# Reading a Nanobody Interface on a Phage Tail Terminator Protein

What would you place opposite a glutamate that sits on a strand, in the middle of the surface you want to hold? It carries a negative charge, so a positive partner comes to mind. But its neighbours include small nonpolar residues, and they ask for something else.

The target is the phage tail terminator protein from *Phenylobacterium* sp., or perhaps one domain of it. The binder is a nanobody, a single antibody domain. The structures and the changes in binding discussed here are all computed predictions; none has been measured.

Target sequence: MNLLPLSPIVTRLKTPNLCPSFRLFGTAADLTAAAKARTPAKLAAYVVLLGAEGHDVREGSGPLRQDFDVQVSVLLRQVLSGLDGAAGLKQLETPAGEIRAALFGWQHPDADLRFTIASEGLEDFDPTTGVTLYRIDFQTRVRLMEPLT

Starting nanobody: QVQLVESGGGLVQAGDSLRLACAASGITFSNYNMGWFRQAPGKEREYIARILSGNGNTYYADSVKGRYTISRDNAKNTAYLQMNSLKPEDTANYYCAAAKKGNFMMREENVNYWGQGTQVTVSS

Predicted starting complex, target first:
Amino acid sequence: MNLLPLSPIVTRLKTPNLCPSFRLFGTAADLTAAAKARTPAKLAAYVVLLGAEGHDVREGSGPLRQDFDVQVSVLLRQVLSGLDGAAGLKQLETPAGEIRAALFGWQHPDADLRFTIASEGLEDFDPTTGVTLYRIDFQTRVRLMEPLT
Amino acid sequence: QVQLVESGGGLVQAGDSLRLACAASGITFSNYNMGWFRQAPGKEREYIARILSGNGNTYYADSVKGRYTISRDNAKNTAYLQMNSLKPEDTANYYCAAAKKGNFMMREENVNYWGQGTQVTVSS
């Protein structure tokens, strides 16, 4: 169904010693679902598909071909009671670096290009709960080919 | 107070070019993807182009692909739409749109701020 399956991204992030700061990795249907996910983990990451944009269809003597730019977000969700937003962001520097190192330049098995970073930054901070949400958005390209019969 | 102010609309002849500008204030411009929609009389507003804040990638609706170019100047907090080879069917009110970065697709429901529009009229 999805042009870019998300489970290989989660598997990559779970690779031993790649992202040691995290207690939980998952997927979510959208950024809101990721933000509201119930989790016992102090620090978790959720992979969310942000969308896909198709380029012109290429026709020739062979099967139809279309390339898609696809964006995926990794939402870092940190729960740290008693800290302000600046302290929360500082605590996320190492975990964010782990996500960047794991995925920047990494080749998803179903993608045509290695992941690059489209944007990143603070998504939200809730001082009443101590929850900090930081996101890193990645882009890749997926080629869709007309099935051969 | 957030404002998006379009300029550069007008009356032109088929085949002419026109450049629209959208000056933004009251936002951190680098946090927003910028786009253009248009609405012809009696029709629904349609998406025509967007430019992403982070990587600067541009995307176009099929109806304008190859004729329109979107750009942005973060130093001036301004997005531009260069429109070439204009046709009478391009006649519409053109709206600037800003949506928070990270929304890869730009749809009416996820646009945070709209301009008031600038009219483009293309005579035959």

Residues are numbered sequentially along each chain as shown. The glutamate is the target's Glu53. In the starting model the binder's Arg50, in the second binding loop (CDR2), forms a salt bridge with it. Phe104, in the third loop (CDR3), packs across target residues Leu50 to Glu53, Asp69 and Gln71. The binder's Tyr59 also packs on Glu53 and Asp69, and hydrogen-bonds to Asp69 and Gln139. Asn55 pairs with the target's Ala118 backbone to backbone, and Lys65 forms a salt bridge with Asp56.

This starting design is the first reference. A candidate that is predicted to bind better replaces it.

## Asp69, Gln139 and the neighbouring strand

What happens if a CDR2 asparagine gives up its side chain, as in N57G? The mutation is predicted to impair binding. In the reference, the binder's Asn57 lightly touches the target's Asp69 and Gln139, and the model finds no reliable placement for the glycine. A likely reason is that glycine offers nothing polar to these two polar residues. The reference stays.

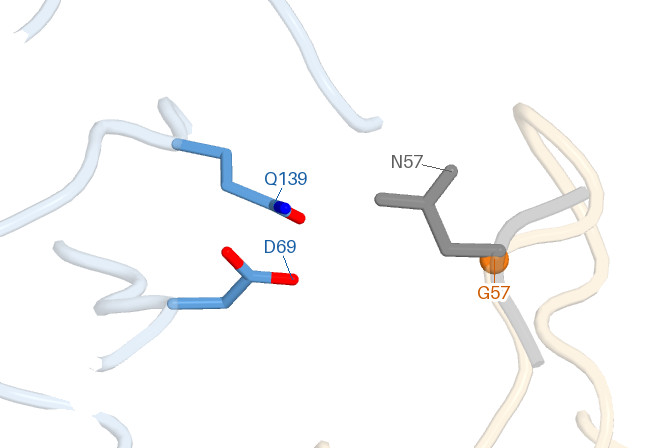
The N57G mutation laid onto the earlier design's pose, with the old side chain in gray, the new one in orange, and the target's Asp69 and Gln139 in blue. In every panel, a dashed line is a polar contact in that particular model; the text goes by what most predictions agree on, which may be fewer bonds.

Now to CDR3: can a long nonpolar chain be exchanged for a long charged one, M105R? This candidate underperforms in silico, and the reference is kept. Met105 makes light contact with the target's Leu50, Gly51, Ala52 and Glu53, while the arginine has no dependable position. You might have hoped that it would find Glu53, but a charged chain probably suits the nonpolar members of this patch poorly.

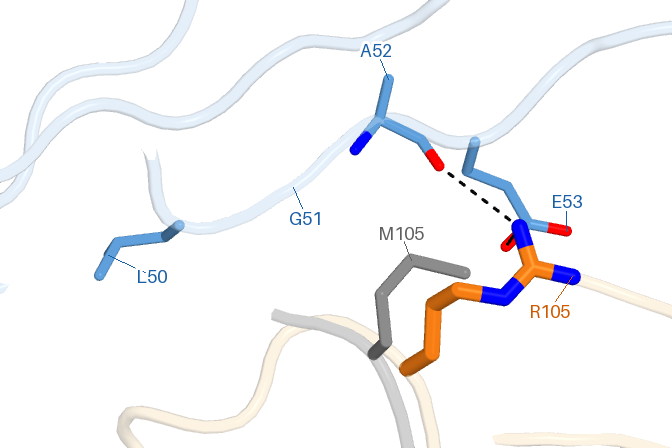
The M105R mutation beside the target's Leu50, Gly51, Ala52 and Glu53.

How much does a tyrosine in CDR2 contribute that a leucine could not? Take Y59L. It comes out behind in the prediction, so the reference is unchanged. Tyr59 packs on the target's Glu53 and Asp69 and hydrogen-bonds to Asp69 and Gln139; leucine's contacts cannot be modelled with confidence. Leucine lacks both the ring and the hydroxyl, so this candidate alone cannot say which matters.

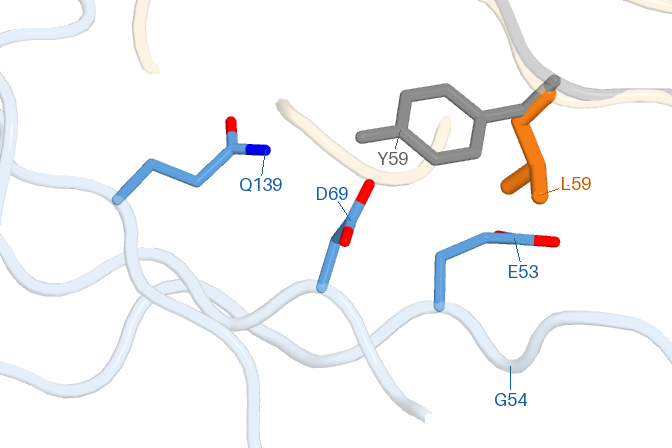
The Y59L mutation laid onto the earlier design's pose, near the target's Glu53, Gly54, Asp69 and Gln139.

Does a CDR3 glycine have room for a side chain? G102I puts a branched one there. The predicted effect is negative, and the reference stands. Gly102 uses its backbone to hydrogen-bond to the target's Arg135, whereas the isoleucine cannot be placed reliably. The added bulk is the plausible culprit, in a spot where the reference has no side chain at all.

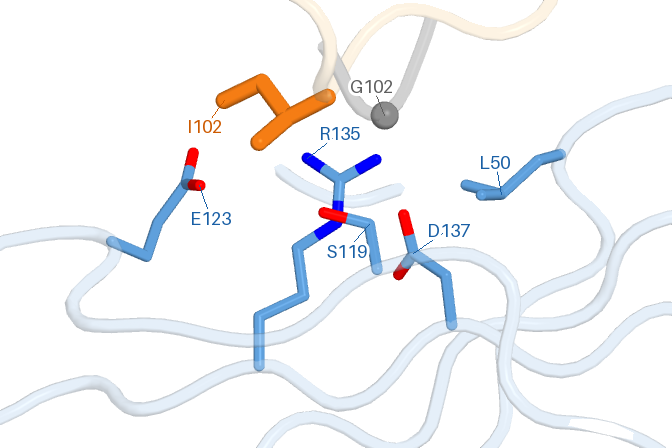
The G102I mutation near the target's Leu50, Ser119, Glu123, Arg135 and Asp137.

Back to the tyrosine: what if we keep the ring and remove only the hydroxyl, with Y59F? This too is predicted to impair binding, and it is not carried forward. The reference's packing on Glu53 and Asp69 comes with hydrogen bonds to Asp69 and Gln139, and the phenylalanine gets no trustworthy pose. Since the ring is retained here, the hydroxyl seems to matter in its own right, as its polar partners would suggest.

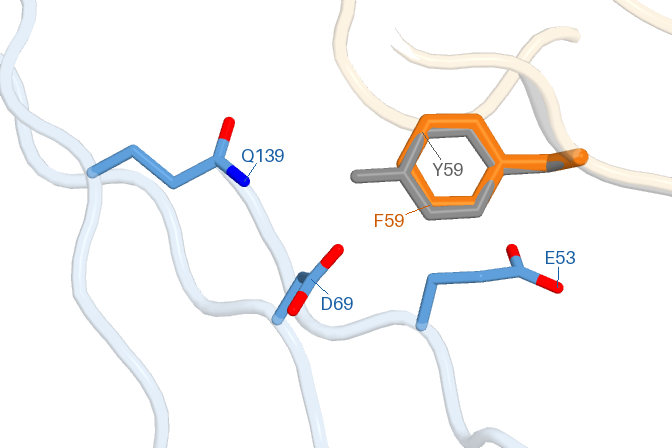
The Y59F mutation laid onto the earlier design's pose, near the target's Glu53, Asp69 and Gln139.

## The edges of the second and third loops

Could a leucine near the start of CDR2 become a small polar residue, L52S? The candidate falls behind the reference in the prediction and is set aside. Leu52 only grazes the target's Gln71, and the serine's position is uncertain. So slight a contact hardly explains the loss, though the drop in nonpolar bulk may be part of it.

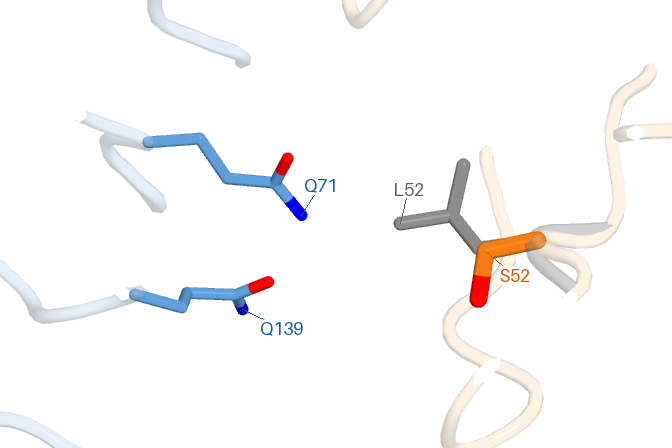
The L52S mutation laid onto the earlier design's pose, near the target's Gln71 and Gln139.

Glycine at position 57 removed both size and polarity. What if size is supplied without polarity, by N57L? Again there is a predicted loss, and the reference remains. The light contacts of Asn57 with the target's Asp69 and Gln139 give way to a leucine that the model cannot place securely. Taken with N57G, this suggests that the polar amide counts, and not just the space it fills.

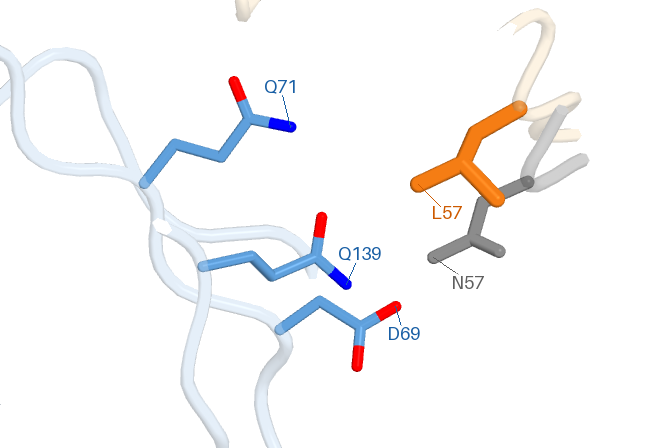
The N57L mutation near the target's Asp69, Gln71 and Gln139.

And if a CDR3 charge is reversed, with K101E? This candidate underperforms in silico, leaving the reference in place. Lys101 lightly touches the target's Ser119 and Glu120; no firm pose emerges for the glutamate. Here the inference is simple: a negative side chain next to Glu120 should be repelled.

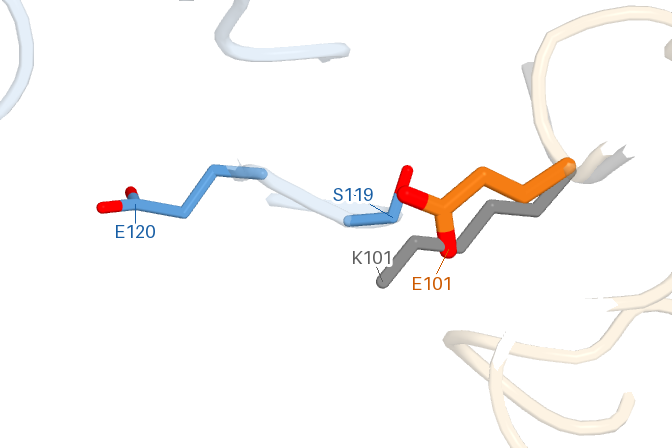
The K101E mutation laid onto the earlier design's pose, near the target's Ser119 and Glu120.

What do three mutations do together, one in CDR2 and two in CDR3: S53A/K100R/V111I? The candidate is predicted to improve binding, and all three are carried forward in the new reference. None of the three positions has a steady target contact, before or after. Elsewhere, the side chain of Lys101 gains a hydrogen bond to the backbone of the target's Glu120, while Gly102 loses its backbone hydrogen bond to Arg135. That exchange does not clearly explain the gain, and none of the three can be credited separately.

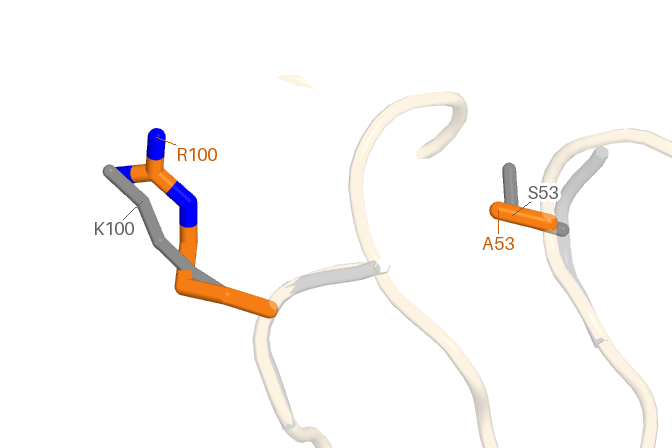
The S53A and K100R mutations, with no target residue close enough to be drawn.

## The CDR3 aromatic and the Ala118 side

How much rests on the phenylalanine of CDR3? Replace it with a small polar residue, F104S. The predicted loss is large, and the reference is retained. Phe104 packs on the target's Leu50, Gly51, Ala52, Glu53 and Gln71, and the serine has no well-supported placement. Serine is probably too small and too polar to cover that surface.

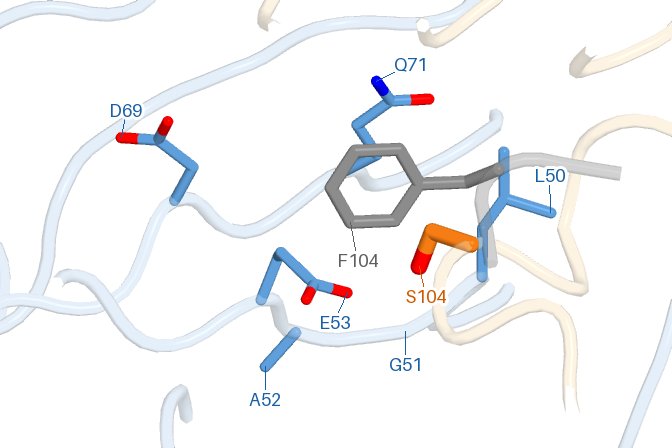
The F104S mutation near the target's Leu50, Gly51, Ala52, Glu53, Asp69 and Gln71.

Two residues further on, what does an aromatic ring do in place of a methionine, in M106F? This candidate comes out ahead in the prediction and becomes the reference. Neither Met106 nor Phe106 holds a steady contact with the target. The change appears nearby, where the binder's Arg100 now forms a salt bridge with the target's Glu123. Any benefit from the ring is therefore probably indirect, and the contacts do not show how it arises.

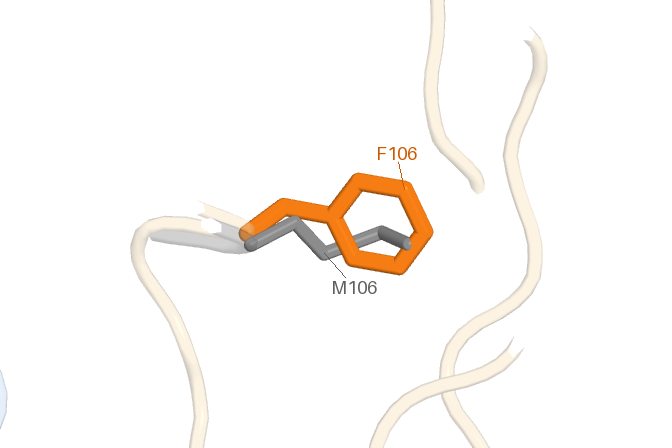
The M106F mutation, with no target residue close enough to be drawn.

Position 53 in CDR2 now holds an alanine. Can it take a larger nonpolar residue, A53L? The prediction puts this candidate far behind, and alanine stays. Ala53 just brushes the target's Ala118, and the leucine cannot be positioned with confidence. Both are nonpolar, so the extra size is the likelier problem.

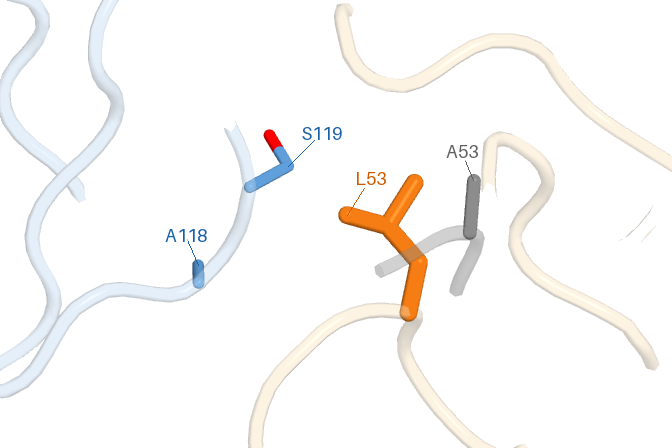
The A53L mutation near the target's Ala118 and Ser119.

## From Ser119 to Arg135

Charge reversal has been tried at position 101. What about removing the charge and shortening the chain, with K101S? The predicted effect is positive, and the serine is carried forward. Lys101 had packed on the target's Ser119 and hydrogen-bonded through its side chain to the backbone of Glu120. Ser101 instead hydrogen-bonds to Arg135. A neutral polar residue may simply be a better neighbour for that positive arginine than a lysine is.

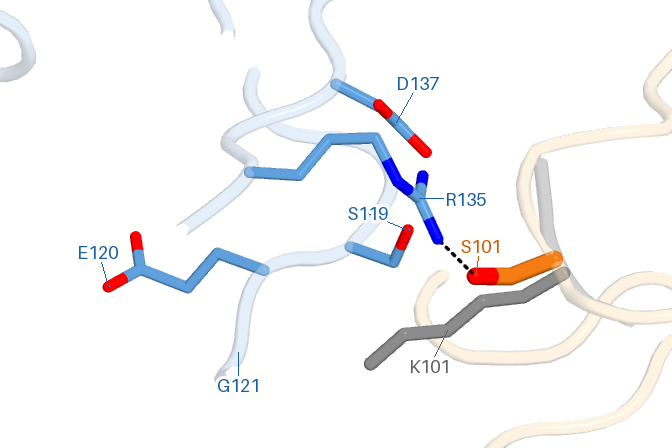
The K101S mutation near the target's Ser119, Glu120, Gly121, Arg135 and Asp137.

Does that serine need its hydroxyl? S101P offers a test. In silico the two are about level, so the reference keeps its serine. The hydrogen bond to Arg135 is replaced by slight contacts with the target's Leu50, Ser119, Arg135 and Asp137, and Asn57 loses its hydrogen bond to Gln139. With two hydrogen bonds gone and so little change, neither bond looks decisive in the prediction.

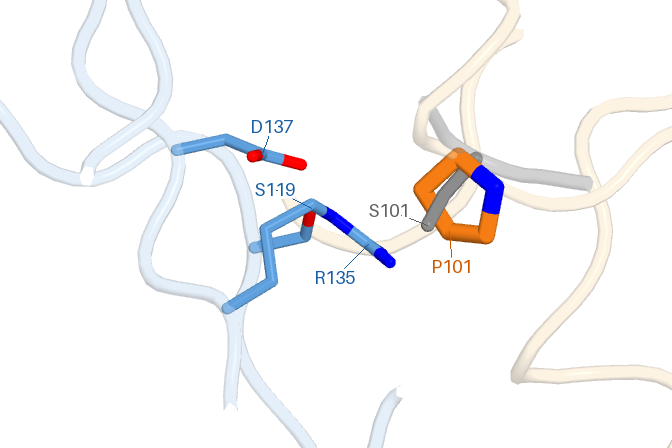
The S101P mutation near the target's Ser119, Arg135 and Asp137.

Isoleucine was one way to fill the glycine position of CDR3. Would a flexible polar side chain, G102Q, be another? It is predicted to impair binding, and the glycine stays. Yet look at the contacts: Gly102 only skims Leu31, Leu50, Arg135 and Asp137 of the target, whereas Gln102 packs on Leu31 and hydrogen-bonds to Glu123 and Arg135. More contacts accompany a worse prediction, so they do not explain it. Perhaps any sizeable side chain carries a cost here.

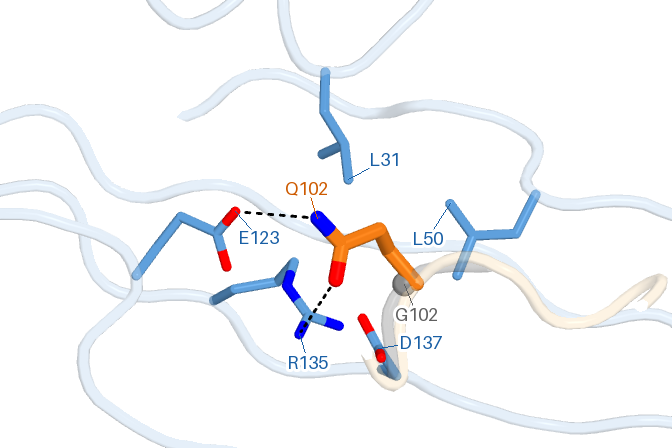
The G102Q mutation near the target's Leu31, Leu50, Glu123, Arg135 and Asp137.

## Glu53, Gln71 and the strand at Gly51

We return to the opening glutamate. What if its arginine partner is cut back, by R50A? The candidate shows a large predicted loss, and the reference is untouched. Arg50 forms a salt bridge with the target's Glu53, and the alanine has no convincing pose. Alanine carries no charge and cannot replace that bridge, which probably accounts for much of the loss.

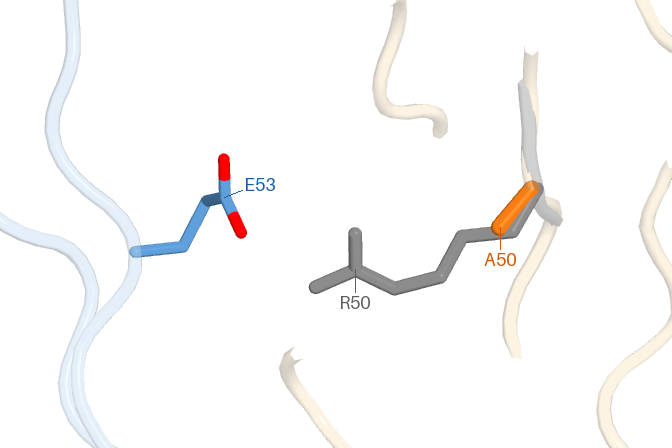
The R50A mutation laid onto the earlier design's pose, near the target's Glu53.

Serine has been tried in place of the CDR2 leucine. What if the side chain is removed altogether, with L52G? This candidate is far behind in the prediction and is not kept. Leu52 barely meets the target's Gln71 and Gln139, and the glycine is not modelled reliably. As with L52S, nonpolar bulk seems to be needed, but such faint contacts cannot account for a loss this large.

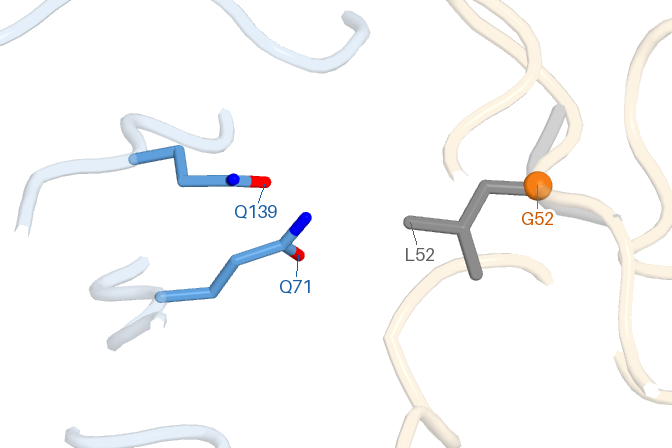
The L52G mutation laid onto the earlier design's pose, near the target's Gln71 and Gln139.

What if three positions change at once, one in CDR2 and two in CDR3, as G54L/S101E/M105T? Binding is predicted to be much worse, and none of the three is adopted. In the reference, Gly54 lightly touches the target's Ala118 and Ser119, Ser101 hydrogen-bonds to Arg135, and Met105 packs on Gly51 and Ala52. None of the replacements can be placed with confidence. Each changes size or charge at a contact, but the loss cannot be divided among them.

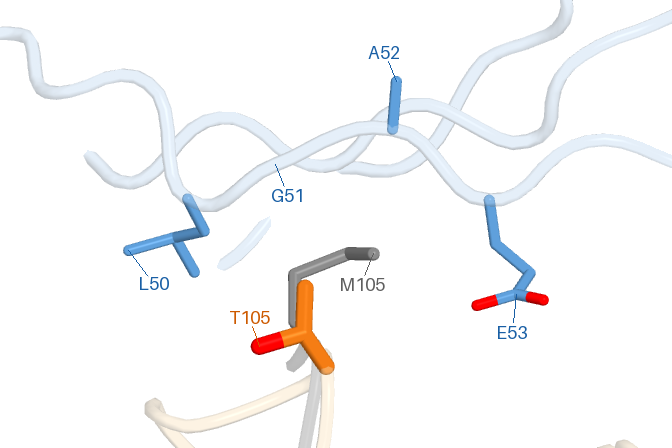
The M105T mutation laid onto the earlier design's pose, near the target's Leu50, Gly51, Ala52 and Glu53.

## The whole interface

Which design is ahead overall? It is the reference set by K101S, which differs from the starting nanobody by S53A/K100R/K101S/M106F/V111I. Its predicted gain over the start is large.

Best predicted design: QVQLVESGGGLVQAGDSLRLACAASGITFSNYNMGWFRQAPGKEREYIARILAGNGNTYYADSVKGRYTISRDNAKNTAYLQMNSLKPEDTANYYCAAARSGNFMFREENINYWGQGTQVTVSS

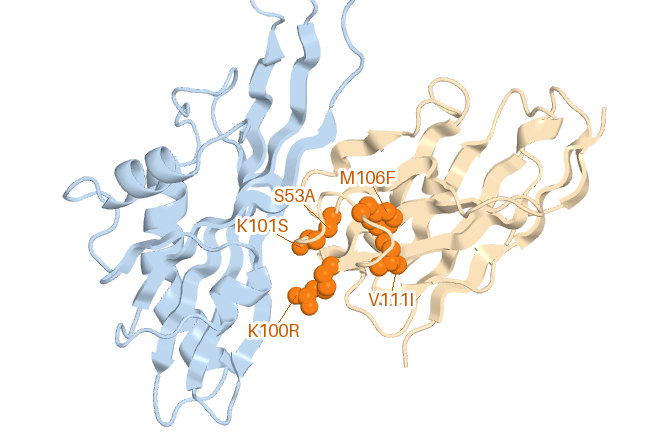
The whole final complex, with the target in pale blue, the binder in pale orange, and the side chains that differ from the start as orange spheres.

## What this target wants from a binder

So what belongs opposite that glutamate? The predictions favor a positive residue, Arg50, flanked by residues that cover the ground around it. Phe104 supplies broad nonpolar cover over Leu50 to Glu53, and a small polar replacement costs a great deal. Beside it, Met105 suits the strand at Gly51 and Ala52. Arginine is disfavored there; threonine was tried only alongside other mutations, so its own effect is unknown.

Toward Asp69 and Gln139, the predictions favor side chains that can form hydrogen bonds. Tyr59 appears to need its hydroxyl as well as its bulk, and Asn57 is favored over both glycine and leucine. Leu52 should stay large and nonpolar, although its contacts do not show why.

Some positions call for restraint. Gly102 is best left without a side chain, even one that gains contacts. Position 53 accepts alanine but not leucine. At position 101, near Glu120 and Arg135, a small uncharged residue is favored: serine comes out ahead of lysine, proline is about equal to serine, and glutamate is best avoided.

Other gains are harder to assign. Phe106 is favored without touching the target steadily, perhaps through the salt bridge between Arg100 and the target's Glu123. S53A, K100R and V111I helped as a set, so their separate worth remains open. Asn55 and Lys65 keep their contacts with Ala118, Gln139 and Asp56 throughout, but no mutation tested them. Asp62 sits near Asp56, which has the same charge, and that too is an open question.